Side-chain substitutions in a minibinder against a Fusobacterium Rrf2 family transcriptional regulator

The site on this Fusobacterium Rrf2 family transcriptional regulator posed a problem of covering a largely nonpolar surface. Leucine, isoleucine and methionine side chains lay along helices and adjoining loops, bordered by lysine and glutamate, so a partner had to fit greasy shapes without burying charges unpaired. The starting design was a helical minibinder of 69 residues. All structures and changes in binding described here were predicted by a computational model, and none was observed experimentally.

Target sequence: MKLIQETTSAIKIISYLKTLAPGEIANAREISEKENLSLKFTLKILRKLCNHEIAQSYRGIKGGFCLIKEKISIYELGKIFQQDLKLTNNFESSTYSENIKEKLKEAEKLMQTLLDTITI

Starting binder sequence: DEEDEEDFAEFAKLVFQGDYDTMRKFLLELLEKNSDISPQSKFYFLTRYFRRFLRAARRSLARSKRRSQ

Predicted starting complex, target first:
């Protein structure tokens, strides 16, 4: 299993927004230049972050973006951008015994819980 | 790399036994030992054990099928 570019770029954008002072916002161009991303791709990521209540947008000449969620896990981002962050999606098509499948499912739940503790 | 092989053997044993309390403790200790690495590195560090276990389990099943045919 692998983090896709959208997820890794979201980590970069969130990391930048976390460096802002309280009450400070950053426009998309500033963010894209700091993180070496295209403006269009940066806006795409920012819009998803706003739709999932991780970031907030402000309109107008002095408009921009800021974080509104204090703790964001890598597991949450993976679910938003990759839709399915399963560790064991192959074992349902495999020839594993039902006992091994059950043990792998329980171990996957544990791993997902631990991944949810990895905050940006 | 020898330490990495021992860590994988412990993880595989815990998965096979279904001892999830010990598995949690083991993985948390690994994360604490590596607390200063990036979130992306922590993600790959944890998921590595699952990928290795799945590969090993598939190889074991493939060998078993050849013998039973």
């Amino acid at each position: 299993m692998k983090l896709i570019q959208e997820t890794t770029s979201a980590i970069k954008i969130i990391s930048y927004l976390k460096t802002l002072a309280p009450g400070e916002i950053a426009n998309a161009r500033e963010i894209s230049e700091k993180e070496n991303l295209s403006l269009k791709f940066t806006l795409k990521i920012l819009r998803k972050l706003c739709n999932h209540e991780i970031a907030q947008s402000y309109r107008g000449i002095k408009g921009g973006f800021c974080l509104i969620k204090e703790k964001i896990s890598i597991y949450e981002l993976g679910k938003i951008f990759q839709q399915d962050l399963k560790l064991t999606n192959n074992f349902e098509s495999s020839t594993y015994s039902e006992n091994i499948k059950e043990k792998l499912k329980e171990a996957e739940k544990l791993m997902q819980t631990l991944l949810d503790t990895i905050t940006i | 790399d020898e330490e990495d092989e021992e860590d994988f053997a412990e993880f595989a044993k815990l998965v096979f036994q279904g001892d999830y309390d010990t598995m949690r403790k083991f993985l948390l200790e690994l994360l604490e030992k590596n607390s200063d690495i990036s979130p992306q590195s922590k993600f790959y560090f944890l998921t590595r054990y699952f990928r290795r276990f799945l590969r090993a389990a598939r190889r074991s099943l493939a060998r078993s099928k050849r013998r039973s045919q």

Each mutant was made from, and compared with, the template, meaning the best design up to that point. Substituted residues always belong to the binder.

The first mutant combined Val15 to Ile, Phe43 to Leu and Leu54 to Phe, and was a poorer predicted binder. Phe43 had sat among the target's Met1, Leu3, Ile74, Leu85 and Leu115, and the smaller leucine no longer reached Leu85. Phe54 added contacts with target Leu87 and Phe91 but lacked the backbone hydrogen bond to Tyr96, while Ile15 stayed peripheral. A less well filled pocket around position 43 was one plausible cause, though it was not tested separately.

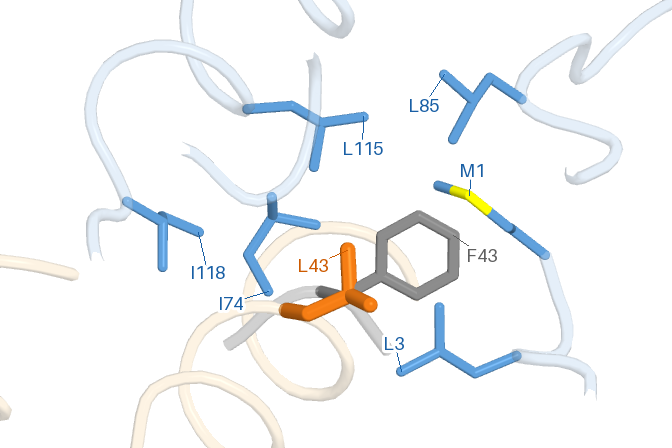
Phe43 to Leu among target Met1, Leu3, Ile74, Leu85 and Leu115, with the old side chain gray, the new one orange and the target's residues blue. Throughout, dashed lines are the polar contacts of just the one model drawn; a bond that most other predictions lack is treated as absent in the text.

Pro39 to Trp, Tyr44 to Val and Leu61 to Val together made binding far less likely, by the model. The original residues had met the target's Ile120, its Lys2 and Leu3, and its Tyr96, respectively. The mutant could not be placed reliably, so it was unclear whether the bulky tryptophan or either smaller valine was responsible.

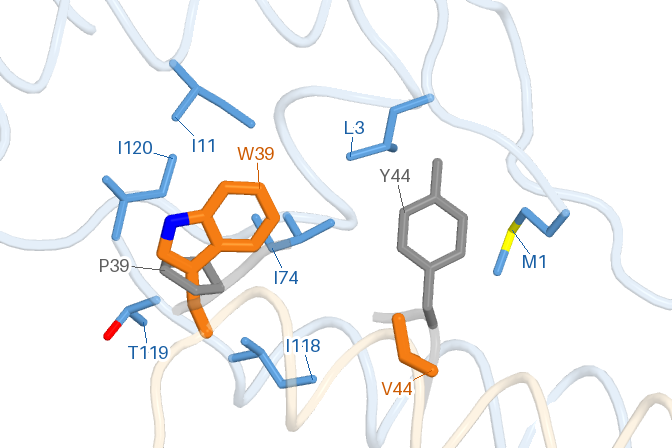
Pro39 to Trp and Tyr44 to Val, shown with target Met1, Leu3, Ile11 and Ile120.

Tyr44 to His left predicted binding essentially unchanged. The tyrosine had rested against target Lys2 and Leu3 and hydrogen-bonded to the Leu3 backbone, whereas histidine made no lasting contact. These interactions with the start of the target chain therefore appeared to contribute little.

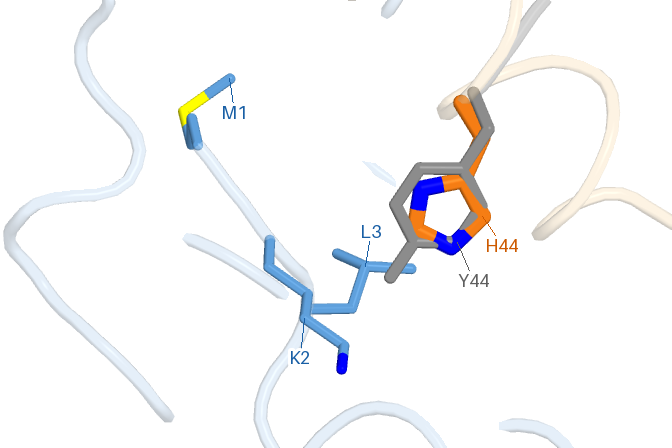
Tyr44 to His beside target Met1, Lys2 and Leu3.

With Lys42 to Met, the design became a poorer predicted binder. Both side chains lay against target Ile118, so removing the charge won no new partner. Nearby, the binder's Gln40 lost target Leu3, Thr47 lost Leu87, and Phe43 exchanged Leu85 for Tyr75. The cost may have come from this small rearrangement, since the contact at position 42 did not explain it.

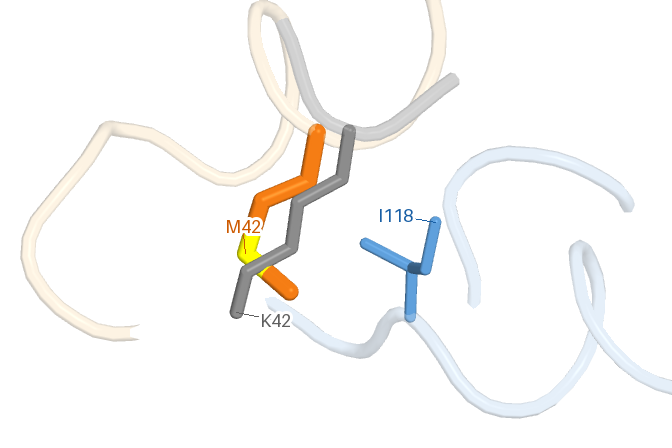
Lys42 to Met next to target Ile118.

A mutant carrying Tyr20 to Gln, Leu28 to His and Pro39 to Met was much less likely to bind, by the model, and gave no dependable complex. In the template, Tyr20 had lain against target Glu106 and Ala107, Leu28 against Leu114, and Pro39 against Ile120. A polar histidine may have suited the leucine contact badly, and losing proline may have altered the third helix, but the effects could not be separated.

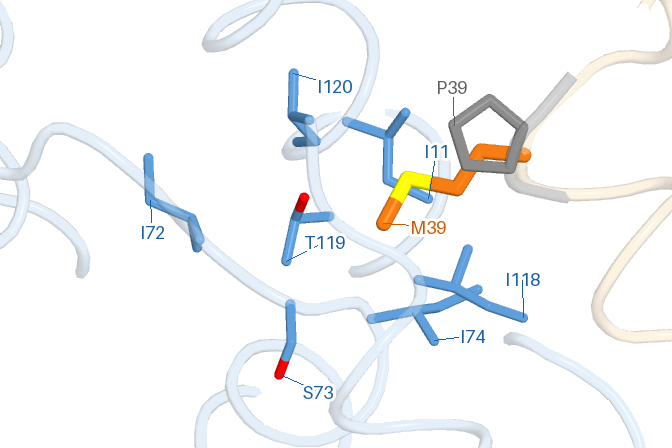
Pro39 to Met near target Ile11, Ile74, Ile118 and Ile120.

Tyr20 to Glu, Phe50 to Leu and Lys65 to His yielded a far poorer predicted binder, whose position on the target was uncertain. Phe50 had spanned the target's Leu87, Thr88, Ala107, Glu108 and Met111, while Lys65 had only grazed Thr95. Glutamate at position 20 would have brought a like charge near target Glu106, perhaps compounding the loss of the ring at position 50.

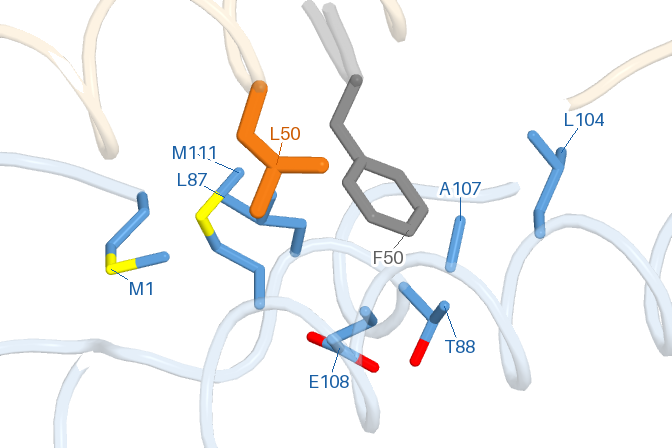
Phe50 to Leu amid target Leu87, Thr88, Ala107, Glu108 and Met111.

Tyr20 to Thr, made alone, had no appreciable effect on predicted binding. The short threonine gave up the hydrogen bond to the backbone of target Lys103 and the ring's contacts with Glu106 and Ala107, merely brushing Glu106 and Leu110. The tyrosine thus seemed dispensable.

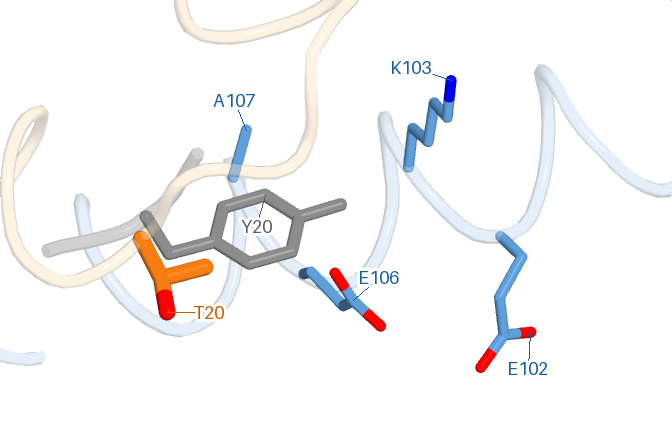
Tyr20 to Thr opposite target Lys103, Glu106 and Ala107.

When Tyr20 to Val was combined with Pro39 to Arg and Thr47 to Met, the model rated binding far less likely and found no convincing arrangement. Thr47 had touched target Leu87 and Leu115, neighbours that should be chemically compatible with methionine, and valine resembled the threonine just tolerated at position 20. Suspicion fell on the arginine, which put a charge where proline had met target Ile120, although no mutant isolated it.

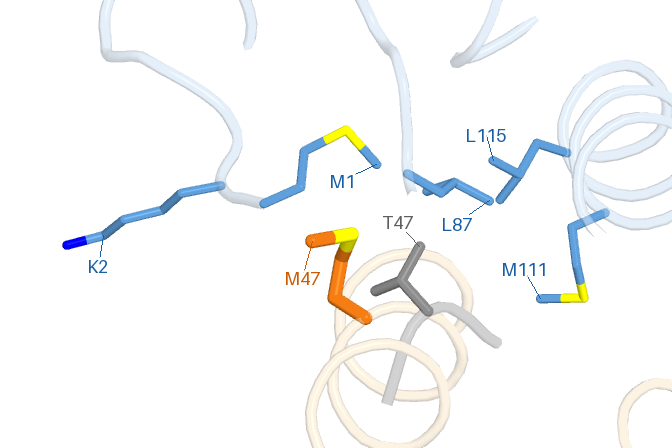
Thr47 to Met near target Leu87, Met111 and Leu115, with the mutant laid onto the template's pose.

Tyr20 to Arg produced neither a better nor a poorer predicted binder. Arginine replaced the tyrosine's contacts with a salt bridge to target Glu106, while the binder's Gln40 lost target Leu3 and Ile11. Ion pairs at an interface edge compete with water and often yield little, which may have applied here.

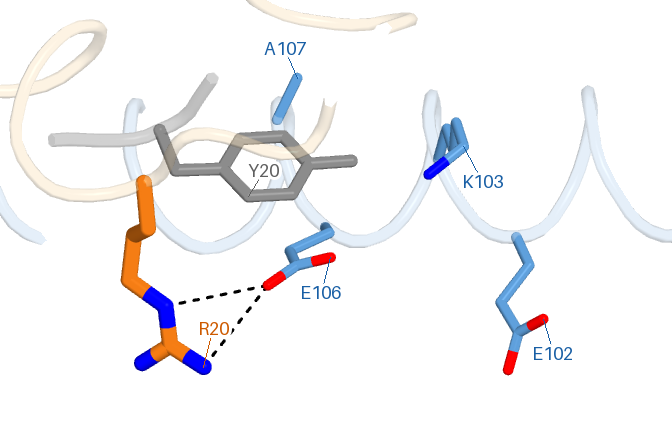
Tyr20 to Arg with target Glu102, Lys103, Glu106 and Ala107.

Predicted binding was also about level after Tyr44 to Trp. The larger ring kept neither the contacts with target Lys2 and Leu3 nor the backbone hydrogen bond. As with histidine, losing them carried no evident cost.

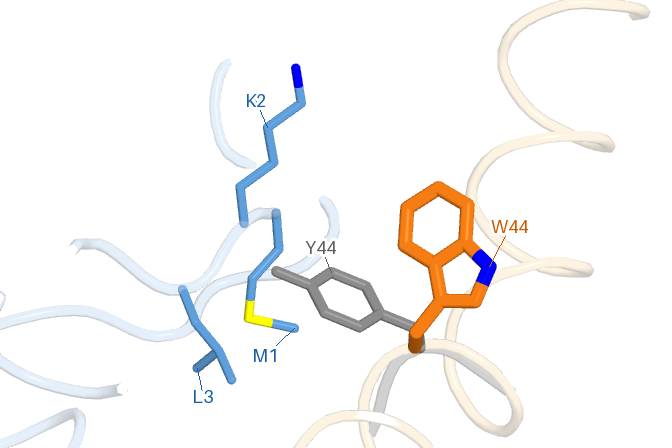
Tyr44 to Trp alongside target Met1, Lys2 and Leu3.

The combination of Tyr44 to Glu, Phe50 to Leu and Leu61 to Ile was about as likely to bind as the template, by the model. Glu44 made no persistent contact, Leu50 retained only target Leu87 and Glu108, and Ile61 touched Thr95 as well as Tyr96. The binder's Phe11 and Leu54 picked up target Met111 and Leu87, possibly compensating for the smaller residue at position 50. Leucine there was thus tolerable in at least one setting.

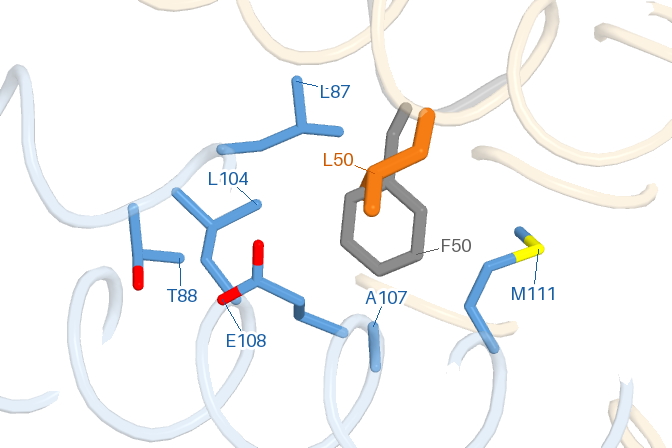
Phe50 to Leu, drawn with target Leu87, Ala107, Glu108 and Met111.

Leu46 to Arg was enough on its own to give a far poorer predicted binder. The leucine had nestled against the target's Met111, Leu114 and Leu115, and with arginine no credible complex emerged. These side chains offer no partner for a charged guanidinium group, so the likely cause was a long, charged residue forced into a hydrophobic patch.

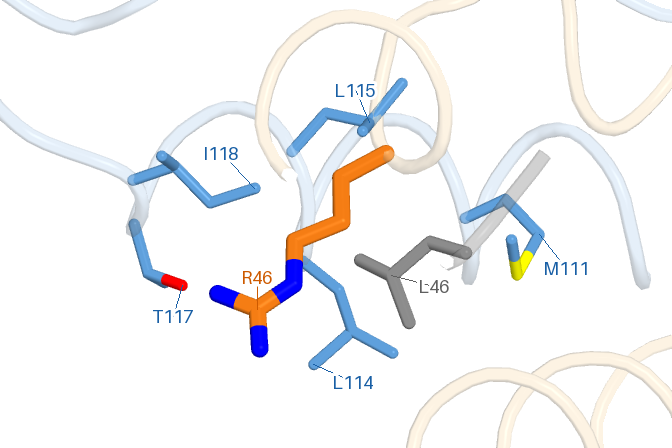
Leu46 to Arg against target Met111, Leu114 and Leu115, with the mutant superimposed on the template's pose.

Phe16 to Val, Tyr20 to Met and Met23 to Ala gave a better predicted binder, which became the template. Positions 16 and 20 both lost their hydrogen bonds to target Lys103, Met20 stayed against Glu106, and Ala23 only skimmed Leu110, on which Met23 had rested. The sparser contacts did not explain the gain. Smaller side chains may have let the first two helices settle more comfortably, but no single substitution could be credited.

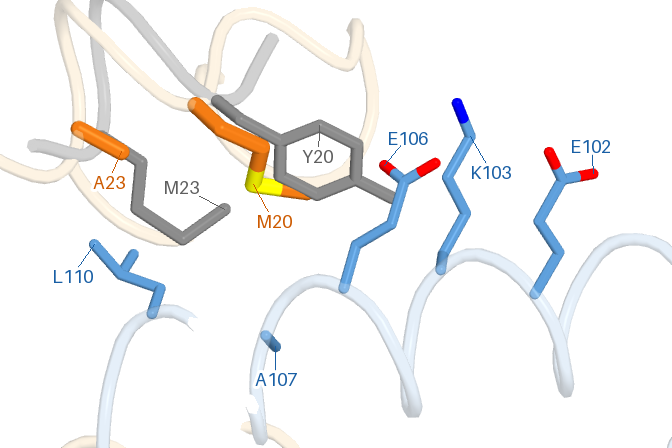
Tyr20 to Met and Met23 to Ala facing target Lys103, Glu106, Ala107 and Leu110.

On this new template, Val15 to Glu, Tyr44 to Val and Leu54 to Gly made little difference to predicted binding. The binder shifted on the target, with Glu15 lying against target Lys103 and Val44 meeting Ile4 instead of Lys2 and Leu3. Gly54 lost target Phe91 and scarcely reached Leu104, while the binder's Met20 gained Ala107 and Leu110. The gains and losses may have roughly cancelled.

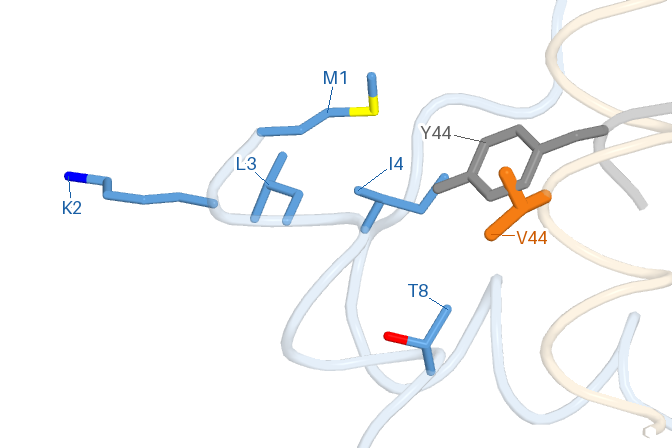
Tyr44 to Val near target Lys2, Leu3 and Ile4.

The mutant with Arg24 to Gln, Gln40 to Asn and Arg58 to Leu was less likely to bind, by the model. Gln24 preserved the contact with target Leu110, but the shorter Asn40 lost Leu3 and only grazed Ile11 and Ile74, and Leu58 lost Tyr96. Long polar side chains can cover nonpolar surface with their methylene groups, and reduced reach at position 40 or 58 may have mattered.

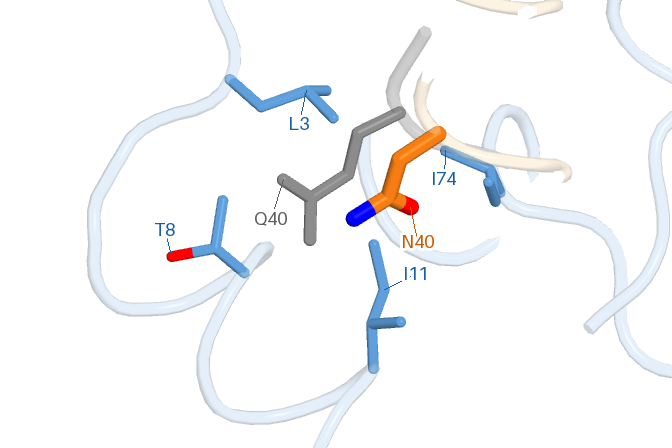
Gln40 to Asn among target Leu3, Thr8, Ile11 and Ile74.

Phe11 to Tyr raised the modelled likelihood of binding and was carried forward. Phenylalanine had made glancing contact with target Leu110, and tyrosine lightly touched Ala107 as well. The added hydroxyl was evidently responsible, perhaps because it suited a partly exposed position, but no new hydrogen bond to the target appeared to account for the gain.

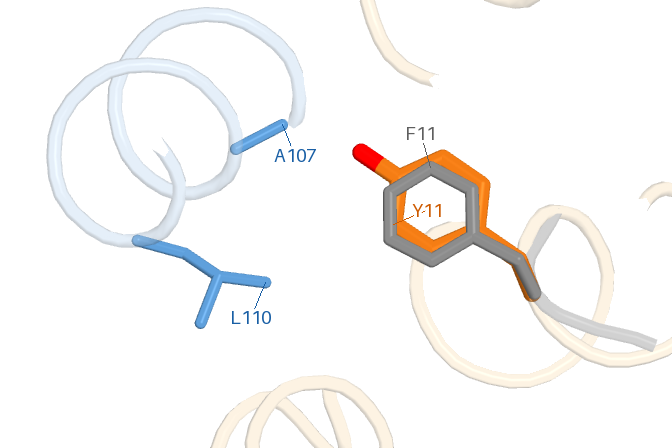
Phe11 to Tyr beside target Ala107 and Leu110.

Ala23 to Gly, Tyr44 to Met and Arg58 to Met resulted in a much poorer predicted binder. Gly23 lost a faint contact with target Leu110, Met44 lost Lys2 and Leu3, and Met58 gained Tyr96, which Arg58 did not steadily touch in this template. These modest changes hardly explained so large a drop. Since other replacements of Tyr44 had been tolerated, weakening of the second helix by the flexible glycine was a reasonable, unproven suspect.

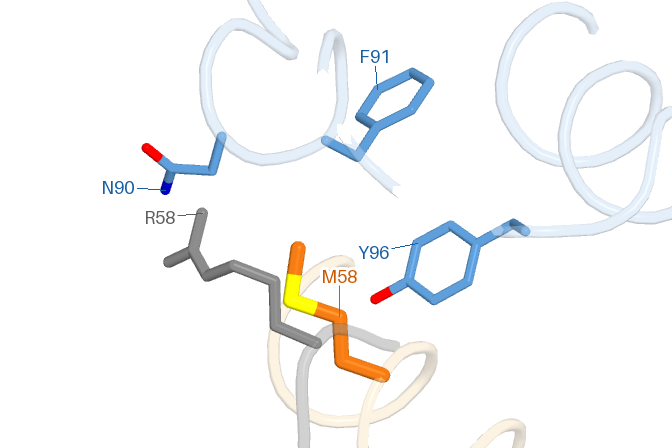
Arg58 to Met near target Asn90, Phe91 and Tyr96.

With Thr47 to Met and Leu54 to Gln, the binder was more likely to bind, by the model, and both substitutions entered the template. Thr47 had been touching target Met111 and Leu115, whereas methionine stretched between Leu87 and Leu115. Gln54 kept target Leu104 but released Thr88, and the binder's Tyr11 and Leu27 closed onto target Met111. A longer nonpolar side chain plausibly filled this region better, although the glutamine may have contributed. Met47 had also been in the far poorer mutant containing Arg39, suggesting that its companions there were the trouble.

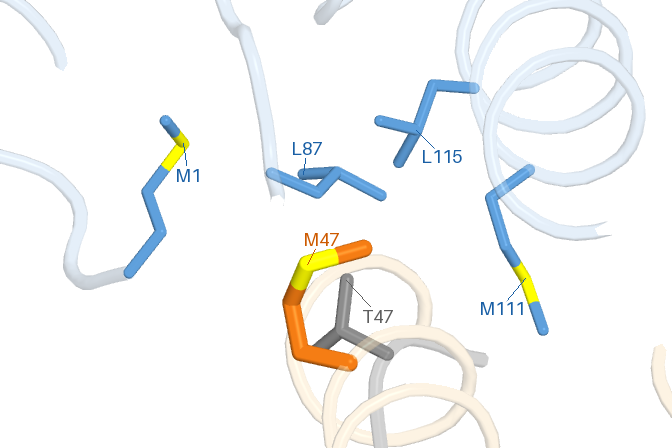
Thr47 to Met among target Met1, Leu87, Met111 and Leu115.

Ala23 to Ile, Tyr44 to Phe and Phe50 to Val made a far poorer predicted binder that could not be docked with any certainty. Valine, short and poor at forming helices, was unlikely to span the surface from target Leu87 to Met111 as Phe50 had. Isoleucine may also have crowded the space by target Leu110, while Phe44 differed from tyrosine only by a hydroxyl. Their individual shares remained unresolved.

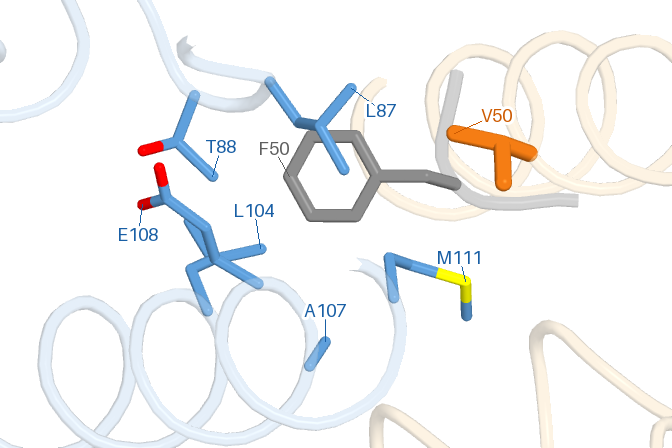
Phe50 to Val between target Leu87, Thr88, Ala107, Glu108 and Met111.

The best design overall carried Phe11 to Tyr, Phe16 to Val, Tyr20 to Met, Met23 to Ala, Thr47 to Met and Leu54 to Gln. It was a far better predicted binder than the starting design, with a confidently modelled interface.

Final binder sequence: DEEDEEDFAEYAKLVVQGDMDTARKFLLELLEKNSDISPQSKFYFLMRYFRRFQRAARRSLARSKRRSQ

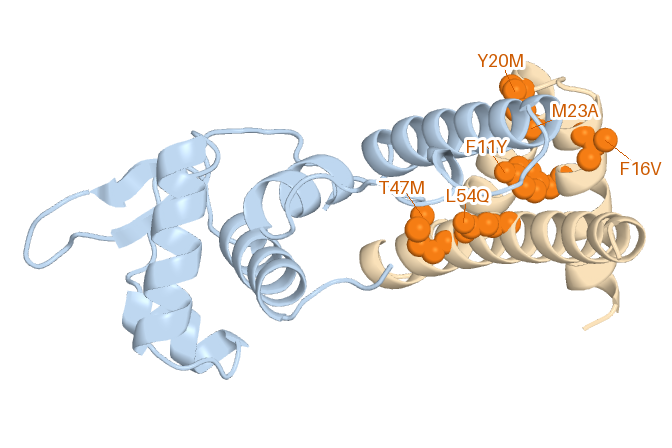
The whole final complex, with the target pale blue, the binder pale orange and the side chains that differ from the start as orange spheres.

Taken together, the predictions favored a nonpolar face on the binder's third helix. Leu46 covered target Met111, Leu114 and Leu115, and arginine there was the clearest thing to avoid. Around it, they favored Phe43 against target Met1, Leu3, Ile74 and Leu115, Met47 against Leu87 and Leu115, and Phe50 between Leu87 and Met111, although these preferences came from combined substitutions and leucine was once tolerated at position 50. The binder's Leu27 and Leu28 completed the cover of target Leu114.

At the margins, the predictions favored tyrosine over phenylalanine at binder position 11, lysine over methionine at 42, and Val16, Met20 and Ala23 as a set. Keeping Pro39, Gln40 and Ala23 was the safer course, since every combination that replaced one of them fared worse. Binder positions 20, 44 and 54 accepted varied side chains, and neither the hydrogen bonds nor the salt bridge at 20 and 44 brought an evident advantage in predicted binding.